# Reading a minibinder's interface with CymR

Our target is the HTH-type transcriptional regulator CymR from Planctomycetia. Its site is a mostly helical stretch near the C-terminal end, where a nonpolar strip of methionine, alanine and isoleucine runs between two acidic patches.

Target sequence: MHISAKTEYACLAILELAARYDDPEPATLRSIAERHGAPSRFLVQILLQLKSAGLVASTRGAAGGYRLSRAPAKISLGEVMAAVDGSGAEVTSNTEVDSPISRTLMRAWTEVHEMERAALAAISFADLAEEARGEAANMYYI

Starting minibinder, 63 residues: SMVKMLMEMLKSGELTKMQKKILVNVMQVFLKRNPDSEEAEEIKALIKALEESVEAEEEAAAQ

Predicted structure:
Amino acid sequence: MHISAKTEYACLAILELAARYDDPEPATLRSIAERHGAPSRFLVQILLQLKSAGLVASTRGAAGGYRLSRAPAKISLGEVMAAVDGSGAEVTSNTEVDSPISRTLMRAWTEVHEMERAALAAISFADLAEEARGEAANMYYI
Amino acid sequence: SMVKMLMEMLKSGELTKMQKKILVNVMQVFLKRNPDSEEAEEIKALIKALEESVEAEEEAAAQ
């Protein structure tokens, strides 16, 4: 599985918003971009896609910024990845031939693809945020 | 067998909560695609044990 830079920054942005979900102050574009080293123009495009997918909401003004549209427990890794790169697409054949060999290979790929989708759907940003807090605590208590 | 190994790992506390949630979803896909599998009943039992373990962890964390 290949993770594009776009997908990586999208997931990092969602995870940051998940980690601070209980904070009433929205996260600014600048703070997200600086924390992850993302070019601001690239991050703007990503946040627009996430907003269009109903994953983030924005507010305007001096106190404005971004927040998650749903609780982190209701947002899966798979759905954020699908929102920015379409990785949830079904397996399709490139050949017109319908043979026992072709069907056997297609069945195997479909099975693996469905298991991958199921695994990604099982991982919530609440789970990831919880793990991230544990990792940060270990670093500070050495 | 893989199912027996996973059950042993669950009982020994070797599986994280995230790993248990992944296994539940993946094994449910396997059952849906392979309803006549000889291991189907063992897989159903493992899924139930995994789900109960996740629920117990989430209840403990809420207290």

Residues numbered above 100 here are the target's, and the rest are the binder's. The binder lays its helix 2 along the site. At one end, K17, M18 and K21 meet the acidic D127, E130 and E131. In the middle, I22, N25, V26 and F30 cover the strip from M115 to I123. At the other end, V29, R33 and the loop residue N34 meet the patch formed by E111 and E114.

All structures and binding changes here are computed predictions, not measurements. Each variant carries one or more swaps and is compared with the baseline, the best design so far.

## The start of helix 2 and the face beyond it

What does M18N do to binding strength?

Result: Predicted binding strength decreases. M18 rests against I123, D127 and E131, whereas asparagine offers only a hydrogen bond to E131. That bond probably cannot repay the loss of nonpolar contact, and the binder's E58 also ends up near the like-charged D127. We keep M18.

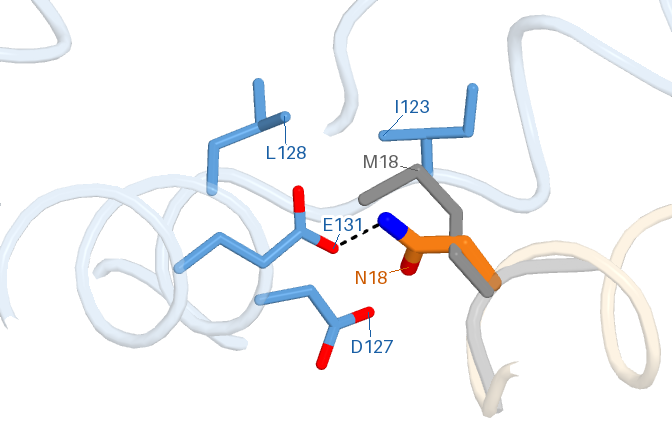
M18N beside target I123, D127 and E131, with the old side chain gray, the new one orange and target residues blue. In every panel, a dashed line is a polar contact in that particular model; the text counts only contacts that most of the models share.

Does K17Y help or harm binding?

Result: It harms predicted binding. K17 forms a salt bridge with E130, while the uncharged tyrosine only grazes D127. Farther along, R33 loses its contact with E111 and its salt bridge to E114, so the cost may be spread across both ends. K17 stays.

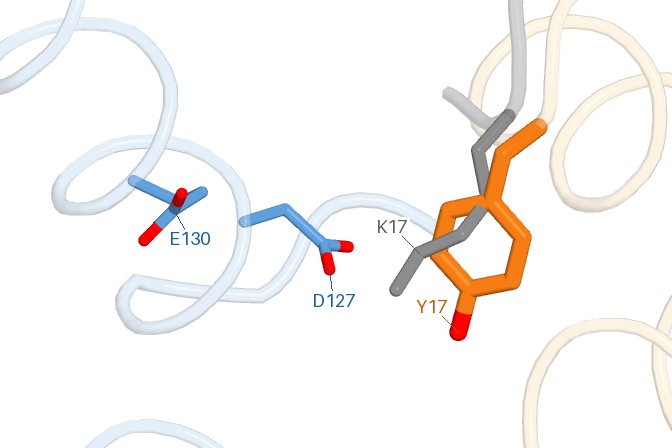
K17Y with target D127 and E130.

Would you expect K21R with V26Y to destabilise the complex?

Result: Yes, the complex is likely destabilised, and severely. In the baseline, K21 pairs with D127 and V26 sits against M115 and A119. The variant cannot be placed reliably, so we have no new contacts to read. Tyrosine may be too bulky for valine's space, but the swaps are not tested apart. Neither is kept.

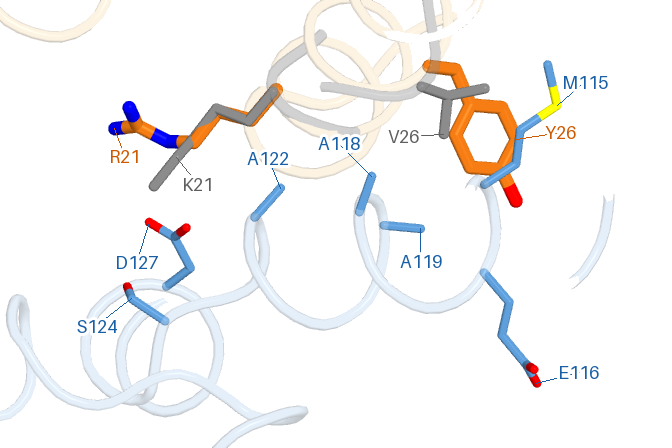
K21R and V26Y with target M115, A119 and D127.

Would ordering F30V give us a better binder?

Result: No, the prediction is a roughly equivalent binder. Phenylalanine leans on M115, which valine scarcely reaches, and M18 also slips away from E131. The ring's contact apparently contributes little, but with no gain we retain F30.

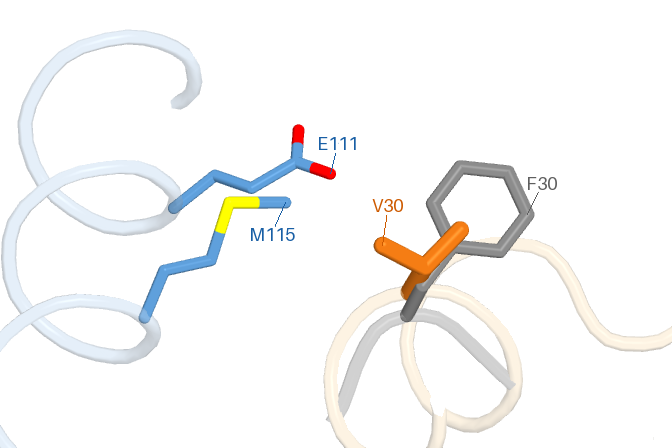
F30V with target E111 and M115.

If we made K17Q and K21R together, would the binder lose grip?

Result: Yes, its modelled grip loosens. Glutamine gives up the E130 salt bridge and finds no lasting partner. Arginine still pairs with D127 but no longer lies snugly against it. Either loss could matter, and the baseline stands. Since R21 can sit at this interface, V26Y becomes the stronger suspect in the earlier pair.

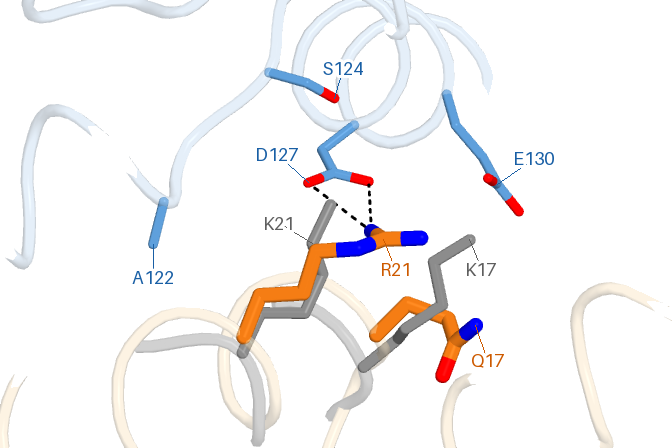
K17Q and K21R with target D127 and E130.

## The nonpolar strip and its borders

How does V29F affect binding strength?

Result: Predicted binding strength falls sharply. V29 fits against E114, but with phenylalanine there, no dependable bound arrangement emerges. A reasonable inference is that the helices approach too closely here to admit a large ring. Valine remains.

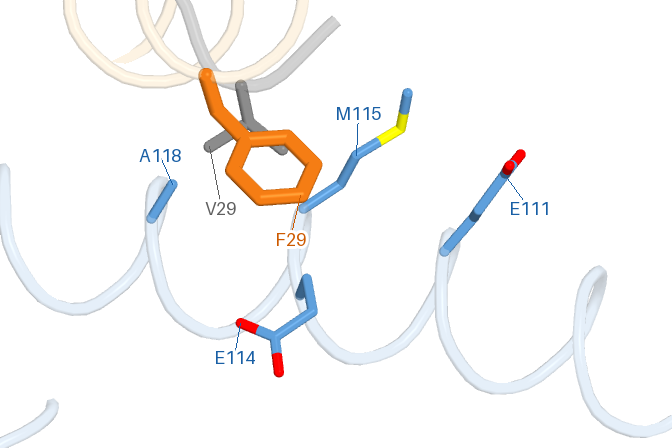
V29F with target E114, M115 and A118.

Do N25R and R33Q together help or harm?

Result: They harm predicted binding greatly. N25 nestles against A118 and A122 and hydrogen-bonds to the A118 backbone, while R33 forms a salt bridge with E114. The variant's position is uncertain. A long arginine may not fit over the alanines, and glutamine lacks the charge for a salt bridge, but we cannot divide the blame. Both are dropped.

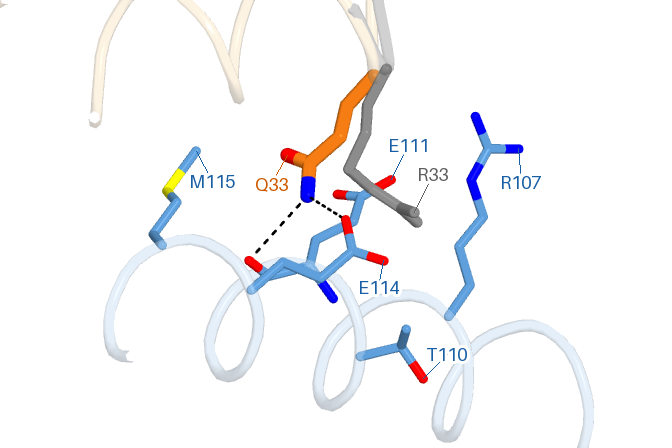
R33Q, one swap of the pair, with target E111 and E114.

Should we expect I22V to destabilise the complex?

Result: No, predicted stability stays about the same. Valine is a carbon smaller yet still touches A119 and I123. Nearby, K21 gains contact with A122 and V29 with M115, without a net benefit. Either branched nonpolar side chain seems to serve, and we continue with I22.

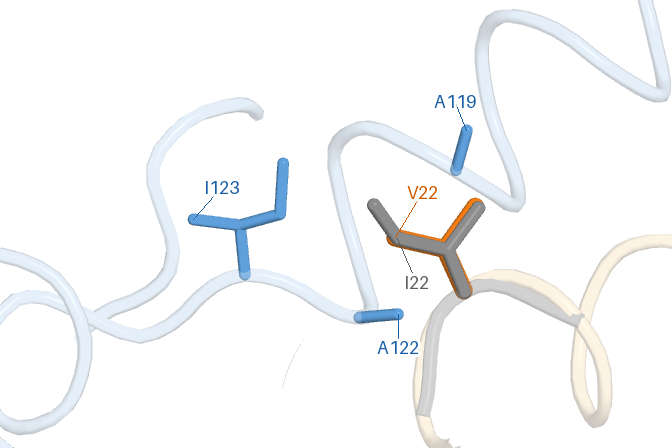
I22V with target A119, A122 and I123.

Would a design with M18A and F30Y be a better one to order?

Result: No, it is predicted to be a worse binder. Its placement is too uncertain to show what replaces the contacts of M18 around I123 or of F30 with M115. Alanine removes most of a side chain that M18N suggests is useful, though tyrosine's added hydroxyl could also carry a cost. The baseline is unchanged.

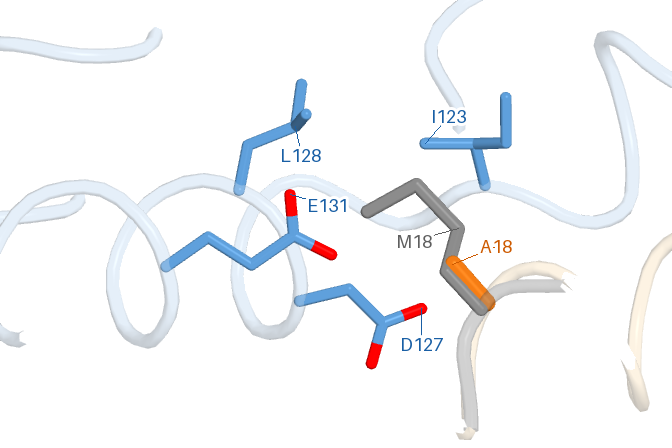
M18A, one swap of the pair, with target I123, D127 and E131.

Would the F30W variant lose its grip on the target?

Result: No, its expected grip is much the same. Tryptophan rests on M115 as phenylalanine does, and K21 picks up contact with A122. With both valine and tryptophan tolerated, position 30 looks fairly indifferent to size. F30 stays.

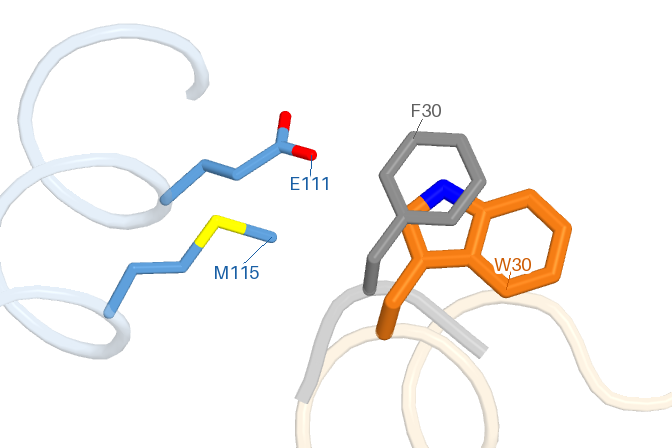
F30W with target E111 and M115.

## The acidic patches at either end

What is the impact of R33H on binding strength?

Result: Predicted binding strength increases. Histidine keeps the contact with E111 and trades arginine's salt bridge to E114 for a hydrogen bond. The neighbouring K32 now pairs with E114, while V29 reaches M115 and K21 reaches A122. The compact ring may let the helix settle more closely as lysine takes over the charge pairing. R33H enters the baseline.

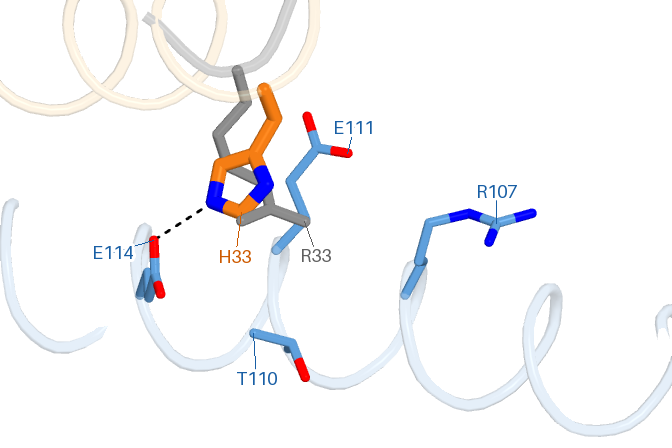
R33H with target T110, E111 and E114.

On top of that, does N34H help or harm?

Result: It helps, according to the prediction. From the loop after helix 2, asparagine hydrogen-bonds to E111. Histidine preserves that bond and also lies against the glutamate, so it plausibly adds contact surface at no polar cost. We carry N34H forward with R33H.

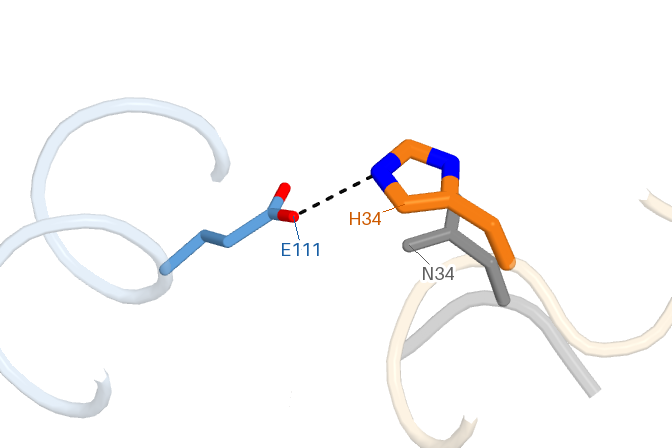
N34H with target E111.

Would you expect M18I with S37D to destabilise the complex?

Result: No, the complex is predicted to be stabilised. Isoleucine covers I123, D127 and E131 just as methionine does, and loop position 37 has no persistent target contact as either serine or aspartate. The K17 salt bridge to E130, seen in the starting design, is regained, although E58 moves near the like-charged D127. These contacts do not tell us which swap is responsible, and both join the baseline.

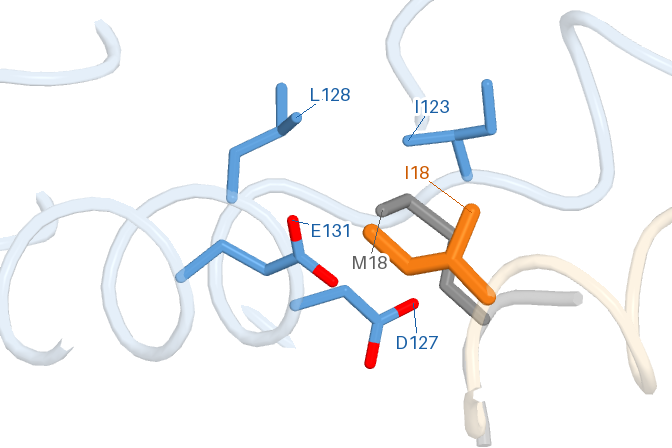
M18I, one swap of the pair, with target I123, D127 and E131.

Would ordering K17R improve on the binder we now have?

Result: No, we should expect a worse binder. K17 now forms salt bridges with D127 and E130, and so does arginine. However, I18 loses touch with I123, which may outweigh any relief as E58 moves away from D127. Charge alone is apparently not enough here, so lysine stays.

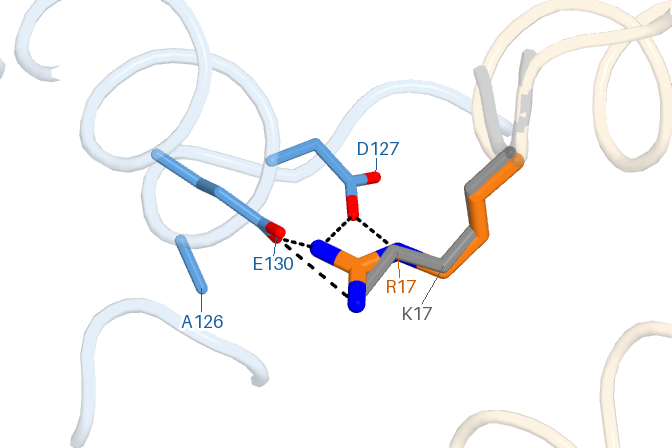
K17R with target A126, D127 and E130.

If we made H33F, would the binder's grip loosen?

Result: No, its computed grip stays about the same. Phenylalanine gives up histidine's hydrogen bond to E114 but lies against T110, E111 and E114. Broader contact may compensate, suggesting that a ring suits this position with or without the bond. We keep H33.

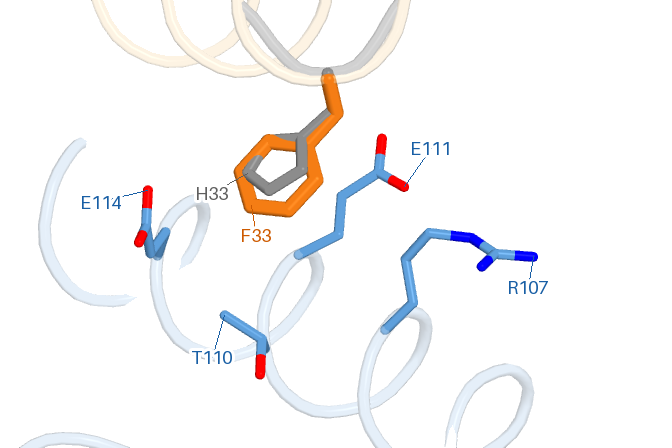
H33F with target T110, E111 and E114.

## The body of helix 2 and its neighbouring helices

What happens to binding strength with I22R and N25V?

Result: Predicted binding strength drops steeply, and the binder has no trustworthy placement. Arginine would bring a charge to the nonpolar A119 and I123, where I22 sits. Valine's side chain cannot reproduce the hydrogen bond from N25 to the A118 backbone. Either could be damaging, and neither is adopted.

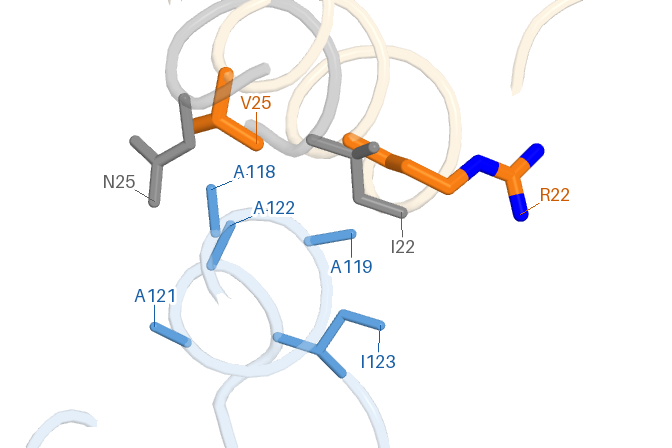
I22R and N25V with target A118, A119, A122 and I123.

Is E55A a help or a harm?

Result: Neither, really, as far as the prediction goes. Position 55 lies on helix 3, and neither glutamate nor alanine engages the target steadily from there. Its charge is probably too remote to matter, and E55 remains.

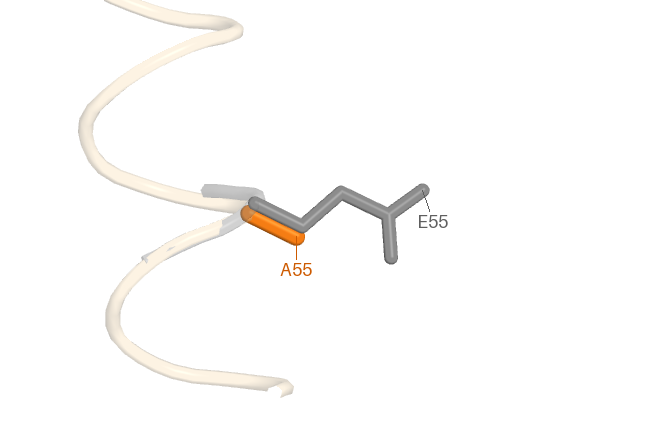
E55A, with no target residue close enough to be drawn.

Would K11E with H33F destabilise the complex?

Result: No, modelled stability is essentially unchanged. Position 11, on helix 1, makes no sustained target contact with either charge. F33 again replaces the hydrogen bond with contact along T110, E111 and E114. Because H33F alone is also neutral, the charge reversal seems to do little. Neither swap is taken up.

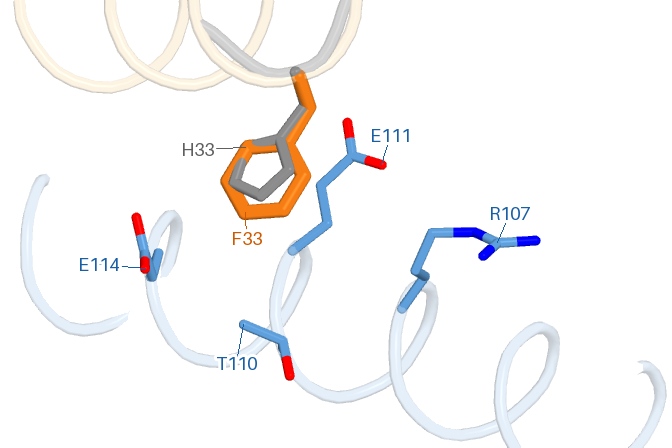
H33F, one swap of the pair, with target T110, E111 and E114.

Would the K21I variant lose grip on the target?

Result: Yes, its predicted grip loosens drastically. K21 stretches along A122 and D127 and forms a salt bridge with the aspartate, whereas the isoleucine variant cannot be positioned with any certainty. A short, branched, uncharged side chain presumably supplies neither the reach nor the charge for that role. We keep K21.

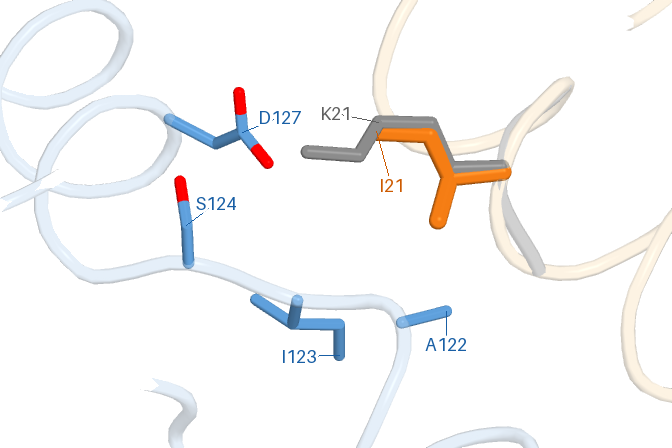
K21I, laid onto the earlier design's pose, with target A122, S124 and D127.

## The whole interface

The best design carries M18I, R33H, N34H and S37D. It is predicted to bind far better than the starting design, and its interface is modelled with confidence.

Final sequence: SMVKMLMEMLKSGELTKIQKKILVNVMQVFLKHHPDDEEAEEIKALIKALEESVEAEEEAAAQ

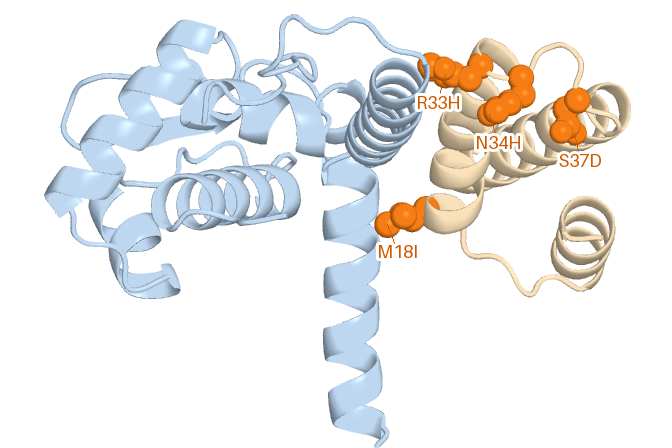
The final complex, with the target pale blue, the binder pale orange and side chains that differ from the start as orange spheres.

So what does this target want from a binder? The predictions favor a helix that matches each part of the site in turn. Facing D127 and E130, they favor lysines at 17 and 21, with a substantial nonpolar side chain such as isoleucine or methionine at 18 to reach I123. Along the central strip, they favor compact residues: isoleucine or valine at 22, valines at 26 and 29, and asparagine at 25 for its bond to the target's backbone. The evidence for 25 and 26 is less direct, since they change only in paired swaps.

Facing E111 and E114, the predictions favor a histidine or phenylalanine ring at 33 and histidine at 34, with K32 supplying the positive charge. Position 30 accepts nonpolar side chains of different sizes, and 11 and 55 appear to matter little.

The changes to avoid are replacing the lysine at 17, even with arginine, removing the charge at 21, and putting a small or polar residue at 18. The predictions also warn against a bulky ring at 29 and, more tentatively, against large or charged side chains at 22, 25 and 26, over the target's alanines.